Engineer: One aspartate stands out, on a strand beside a helix of the target, the proteasome lid subunit RPN8/RPN11 from Marininema. The binder is a nanobody, numbered sequentially along its chain.

Target: MEYNGEMNKPTMNMSVHFPPITSVLDRITIKRGVVQALQEYCTQQLPQEGCGILAGMGPEISRFYPVVNQDESSQSYSFEPRSYIHALKEMRDSKLDWLGIVHSHPNTAAVPSSRDIQEWHHPELMCWILSIKEDPKLSAFLIRGGTFTPVSYQIVP

Starting nanobody: QVQLVESGGGSVQAGGSLRLSCAASGNISSIRIFGWFRQAPGKEREGVAALHKILGEAYYADSVKGRFTVSLDNAKNTVYLQMNSLKPEDTALYYCAATRRILYGAIFRAGNYDYWGQGTQVTVSA

Predicted structure:
């Protein structure tokens, strides 16, 4: 009898839950065209950080939505509201899920900085970082509890 | 911490109506989607309705479209599921759920929801 048994427990808030994508973390993929698009965009934003939304279905990242960096900085980013809302509407119209945020590090390694960690308010999303200085290098992380964990991924056609 | 408490379940004859309520409390400002799911005996839990807070849009499973309506009372932090023209196949334990994620394609996948109520039984007799 499986009816209601597990769901009668007190609300086990899994705030330490892995994001819904954690069941597929060893299968994360990103389309090559998405990687190319985000590299081109972030290079065009130099010397400022570029940023945007990565979207897709389940473990597959299939779309990059650039978002204007309101900070106009080489060391930080924030989403400009009009560009952000536009990206959300595009995601809705394409029936894609928000999977991650990508931003660039023009001059530093592809790892979260102290600021990236402190200002991360999206434990349910992946944090993707493109380091332009590292010829370039793209890395993915989960950030929560004041720390980060690497996420493996494959680039696919 | 988010707590969800459902109420309003009960027994009704086919063709009848019920309104379920889900009172949300705790740190709810980060919630982006409220969903209603149901589970009949021996079946997997399935999504039936969801309310997306950012764009204010409601989503429905095909099996309930036109019969069920989801709504939110922001002042009371209460989500409602108005169920009209009920059928025996609507008999199930109904759950309120919530997530911080922004989902469009997988909005009815139960694994995408972080917070769950304990459920309220709806029984529809022929």

What holds them together?

Analyst: That aspartate, the target's Asp97, takes hydrogen bonds from the binder's CDR3 backbone at Tyr104, Gly105 and Ala106. CDR2 rests against the target's Leu88 and Arg92 on the helix. Every complex here is a computed model, and every binding outcome is a prediction drawn from those models.

Engineer: Start with binder Gly105 to Ala, in CDR3. The glycine offers only its backbone bond to Asp97.

Analyst: This swap is expected to enhance affinity, making the variant our incumbent, the best design so far. The pose shifts, and Ala105 keeps the bond while reaching the target's Met57. The methyl group probably fills a small hydrophobic space.

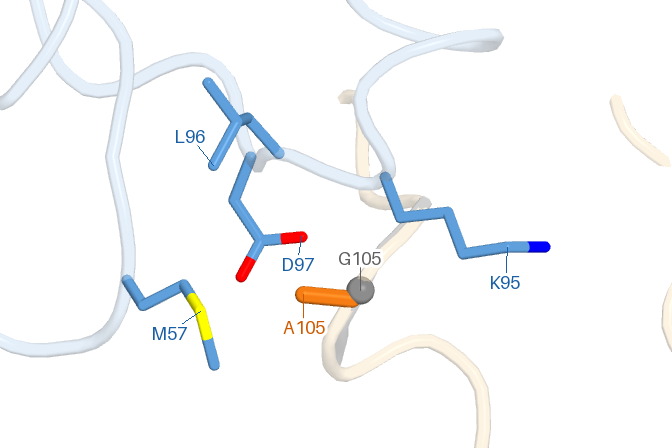
Gly105 to Ala near Met57 and Asp97, with the old side chain gray, the new one orange and target residues blue. Dashes in these pictures mark polar contacts in a single prediction; the text counts only contacts that most of the models share.

Engineer: What about Arg101 to His with Ile102 to Trp, both in CDR3? The arginine leans on the target's Glu124. The isoleucine touches its Leu88 and Trp98 and pairs backbones with Trp98.

Analyst: Together they are expected to reduce affinity. Both new residues keep those contacts, but the pose moves and binder Asp114 leaves the target's His17. Lost positive charge near Glu124 or the indole's bulk could be responsible.

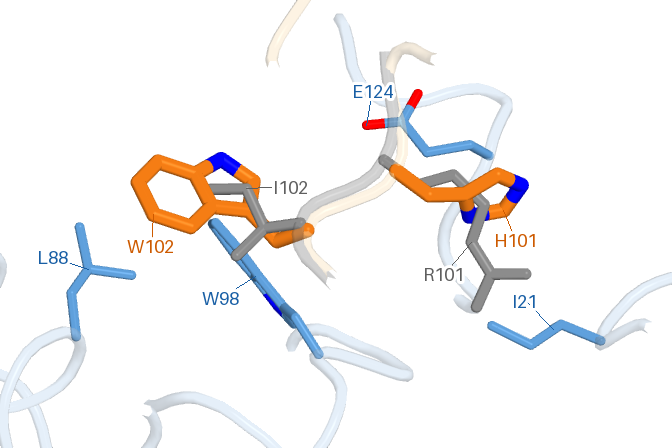
Arg101 to His and Ile102 to Trp, with target Leu88, Trp98 and Glu124.

Engineer: And Ile102 to Lys alone, at that same spot against Leu88 and Trp98?

Analyst: It is expected to reduce affinity sharply, and no reliable binding arrangement emerges. Burying a charge among those hydrophobic target side chains is probably too costly.

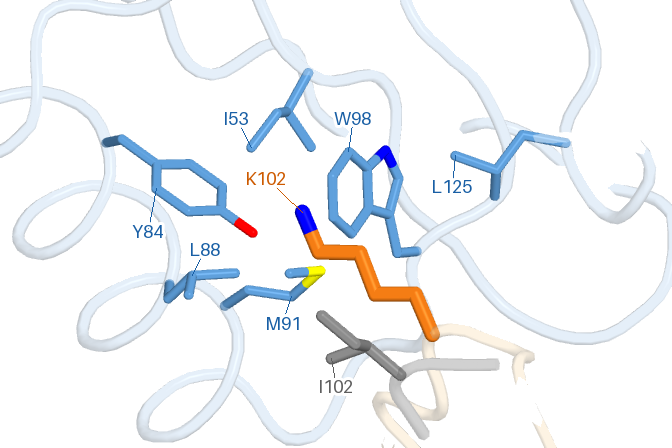
Ile102 to Lys, overlaid near target Tyr84, Leu88, Met91 and Trp98.

Engineer: Take Ala105 to Val. The alanine touches the target's Met57 and bonds to Asp97.

Analyst: That is expected to reduce affinity greatly. Valine retains both contacts, but its neighbors are disturbed. Binder Tyr104 gains a hydrogen bond to the target's Leu88 backbone while leaving Lys95 and Leu96, and binder Ala106 loses its Asp97 bond. A branched side chain seems to displace the loop.

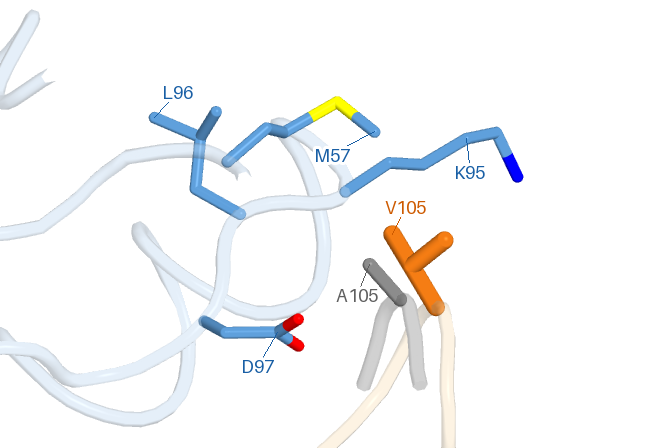
Ala105 to Val beside target Met57, Lys95, Leu96 and Asp97.

Engineer: Next door in CDR3, Ala106 also bonds to Asp97 through its backbone. How does Ala106 to Gly fare?

Analyst: It is expected to leave affinity about unchanged, so the alanine stays. Glycine makes the same bond, though the pose shifts and binder Asp114 slips off the target's His17. The methyl group apparently adds little here.

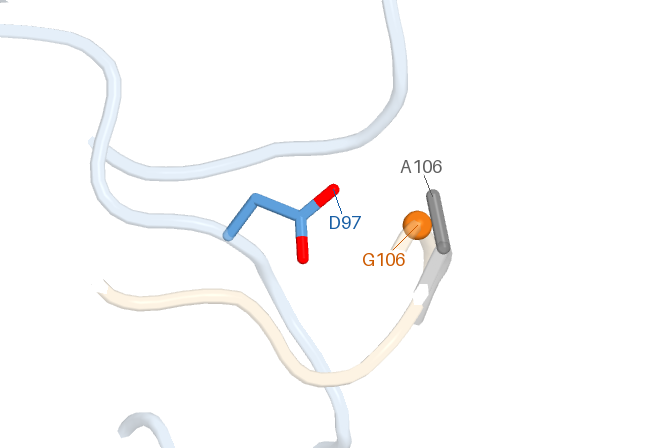
Ala106 to Gly beside the target's Asp97.

Engineer: Suppose we pair Ala106 to Val with Asp114 to Glu, also in CDR3. The old residues meet the target's Asp97 and His17, respectively.

Analyst: The pair is expected to reduce affinity severely, leaving no trustworthy placement. Valine might distort the backbone around Asp97, but the longer glutamate could also be responsible.

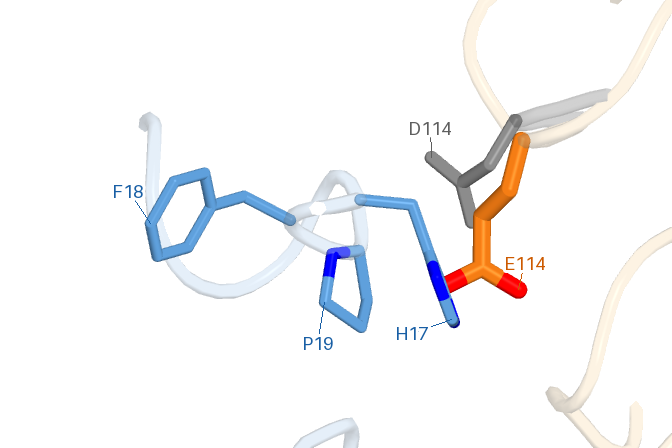
Asp114 to Glu, overlaid near target His17, Phe18 and Pro19.

Engineer: Over in CDR2, Leu55 lies against the target's Arg92. What does Leu55 to His do?

Analyst: This swap is expected to reduce affinity by a wide margin, and the complex becomes too uncertain to read contacts from. Leucine likely suits the hydrocarbon stem of that arginine better than a rigid, polar ring does.

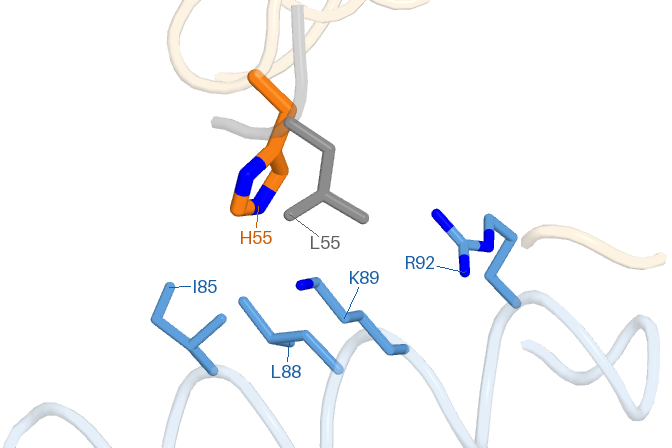
Leu55 to His, overlaid near target Ile85, Leu88, Lys89 and Arg92.

Engineer: In CDR1, Arg32 only grazes the target's His122. What about Arg32 to Lys?

Analyst: It is expected to enhance affinity substantially, and this variant becomes the incumbent. Lys32 has no lasting contact with the target. In the shifted pose, binder Arg101 reaches the target's Ile21 and bonds to the Glu124 backbone, while binder Asp114 leaves His17. The effect may be indirect, through how CDR3 settles, but the contacts don't establish that.

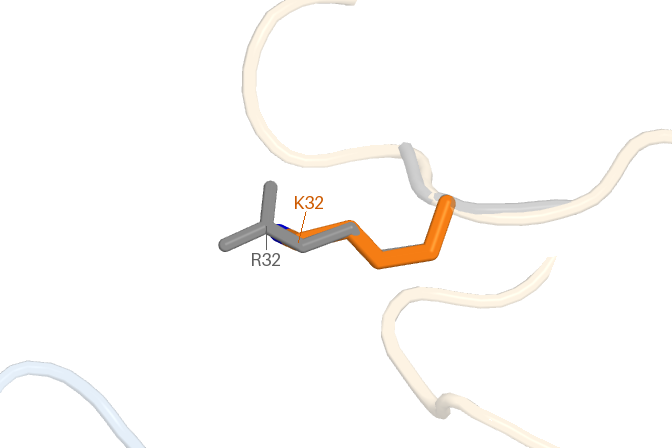
Arg32 to Lys, with no target residue close enough to draw.

Engineer: Consider Tyr59 to Asp in CDR2 with Tyr104 to Phe in CDR3. Tyr59 just brushes the target's Arg92. Tyr104 nestles among its Met91, Arg92, Lys95 and Leu96, with a backbone bond to Asp97.

Analyst: This combination is expected to enhance affinity, so both swaps join the incumbent. Phe104 keeps those contacts and adds a backbone bond with Leu96. Asp59 finds no steady partner, and binder Arg101 gives up its two new contacts as the pose shifts. Dropping the hydroxyl may seat the ring better, or the acid may suit the positively charged target surface nearby. Neither swap can take sole credit.

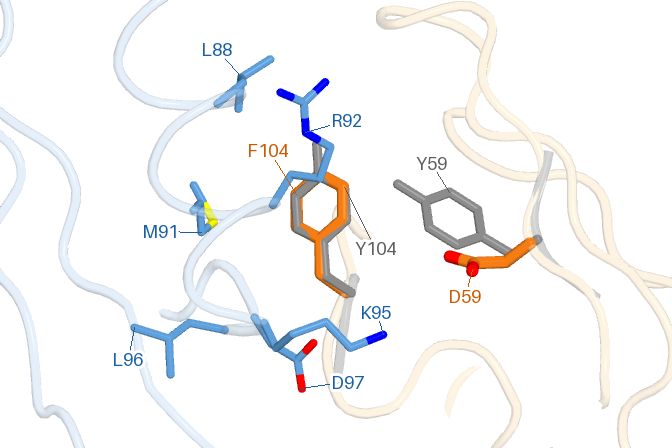
Tyr104 to Phe and Tyr59 to Asp, with target Met91, Arg92, Lys95, Leu96 and Asp97.

Engineer: How about Arg101 to Ala with Ala105 to Ile? The arginine touches the target's Glu124. The alanine now meets its Met57 and Leu96 and bonds to Asp97.

Analyst: These are expected to reduce affinity heavily. Ala101 touches the target's Pro20 instead, and Ile105 spreads onto Lys95 and Asp97. However, binder Arg100 loses a salt bridge to Glu124, and Phe104 its backbone bond with Leu96. Crowding at 105 would fit the valine result, though removing Arg101 may contribute.

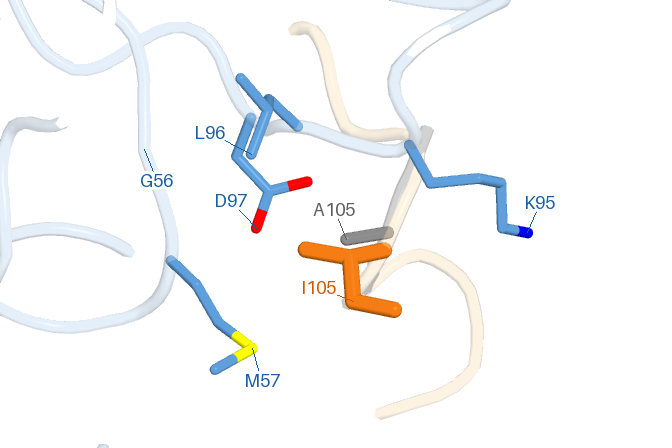
Ala105 to Ile beside target Met57, Lys95, Leu96 and Asp97.

Engineer: CDR2's Glu57 rests on the target's Arg92 and forms a salt bridge with it. What happens with Glu57 to Ser?

Analyst: Affinity is expected to hold roughly steady, and the incumbent keeps its glutamate. Serine scarcely reaches Arg92. The bridge may be worth little because water competes well for charges at a protein's surface.

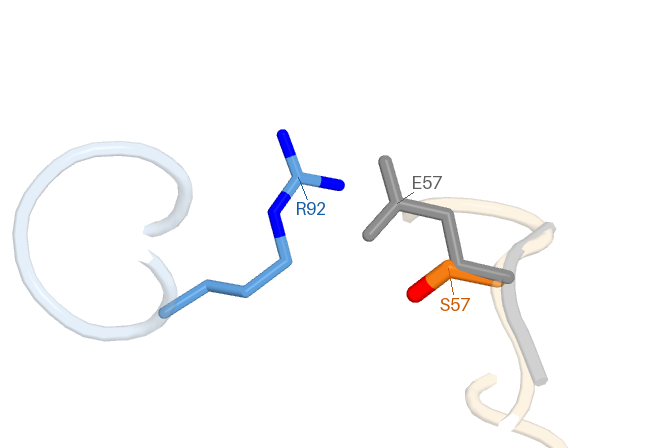
Glu57 to Ser beside the target's Arg92.

Engineer: Take Ile102 to Trp with Tyr115 to Thr, both in CDR3. Ile102 still meets the target's Leu88 and Trp98, while Tyr115 has no regular partner.

Analyst: The variant is expected to reduce affinity markedly. Trp102 keeps the contacts and backbone bond, and Thr115 stays clear of the target. But CDR2 pulls away, with Ile54 losing the target's Leu88 and Leu55 losing Lys89 and Arg92. The indole may wedge the surfaces apart, although neither variant containing it tests it alone.

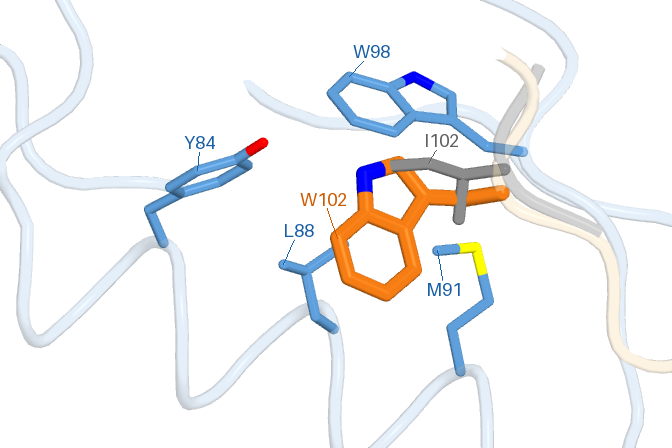
Ile102 to Trp among target Tyr84, Leu88, Met91 and Trp98.

Engineer: And Phe104 to Tyr with Asn112 to Gly, again in CDR3? The ring sits among the target's Met91, Arg92, Lys95 and Leu96, with backbone bonds to Leu96 and Asp97. The asparagine touches its Pro20.

Analyst: This pairing is expected to reduce affinity. Tyr104 keeps every contact, including the Leu96 bond, so that bond doesn't require phenylalanine. Gly112 only skims the target's Phe18. In the shifted pose, binder Asp59 forms a salt bridge with Lys95, Ala106 reaches Phe18, and Leu55 trades Arg92 for Ile85. Binder Arg100 loses the target's Pro123 and Glu124. Either the hydroxyl or a looser loop at 112 could be behind the decline.

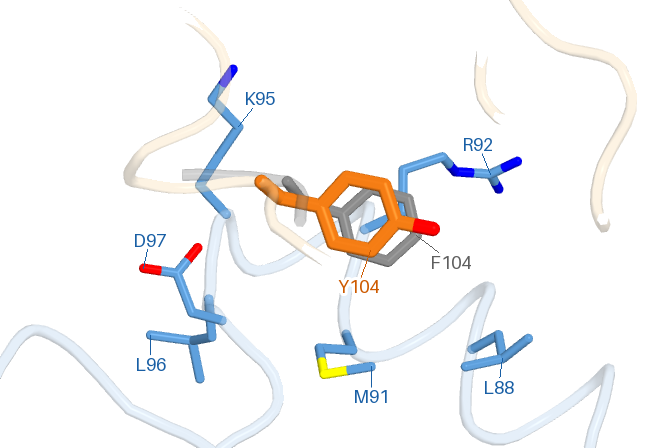
Phe104 to Tyr among target Met91, Arg92, Lys95, Leu96 and Asp97.

Engineer: What of Tyr115 to Asn alone? That tyrosine still makes no steady contact.

Analyst: It is expected to have little effect on affinity, so the incumbent stands. Asparagine also stays off the target. The position seems tolerant, which points toward Trp102 in the earlier pairing, though threonine could behave differently.

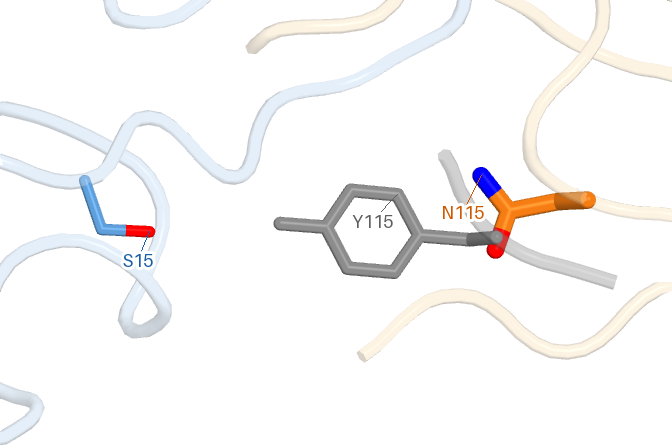
Tyr115 to Asn near the target's Ser15.

Engineer: Consider Phe104 to Ile with Gly111 to Asn, both in CDR3. The ring occupies its niche by the target's Met91, Arg92, Lys95 and Leu96, and the glycine lightly brushes its Pro20.

Analyst: These swaps are expected to reduce affinity drastically, with no dependable complex resulting. Isoleucine may fit poorly where a flat ring lay, or the loop may need glycine's flexibility at 111.

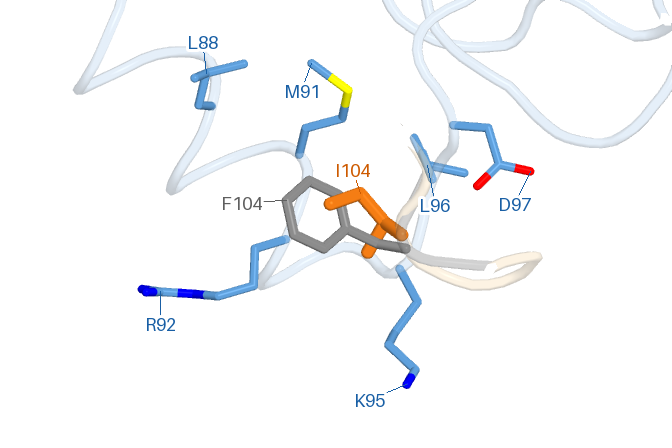
Phe104 to Ile, overlaid near target Met91, Arg92, Lys95, Leu96 and Asp97.

Engineer: Which design comes out best overall?

Analyst: The one carrying Arg32 to Lys, Tyr59 to Asp, Tyr104 to Phe and Gly105 to Ala. Together they are expected to enhance affinity greatly over the start, and the interface is modeled with confidence.

Final nanobody: QVQLVESGGGSVQAGGSLRLSCAASGNISSIKIFGWFRQAPGKEREGVAALHKILGEADYADSVKGRFTVSLDNAKNTVYLQMNSLKPEDTALYYCAATRRILFAAIFRAGNYDYWGQGTQVTVSA

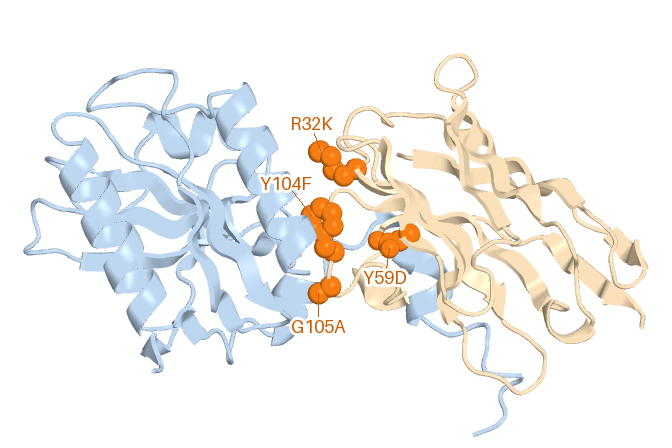
The whole final complex, target pale blue and binder pale orange, with changed side chains as orange spheres.

Engineer: So what does this target want from a binder?

Analyst: The predictions favor a CDR3 whose backbone bonds to the target's Leu96, Asp97 and Trp98. On the binder, they favor a medium hydrophobic side chain at 102 against Leu88 and Trp98, an aromatic ring at 104 by Met91 and Arg92, alanine at 105 against Met57, and something small at 106. In CDR2, aliphatic residues at 54 and 55 cover the target's helix, while Arg100 and Arg101 in CDR3 meet its Glu124. Lysine is preferred to arginine at binder position 32, despite lacking a steady contact. Glu57's salt bridge looks optional, and position 115 accepts asparagine.

The predictions argue against lysine at 102, histidine at 55, branching at 105 and, less certainly, tryptophan at 102. Larger side chains can keep their own contacts here while costing their neighbors theirs.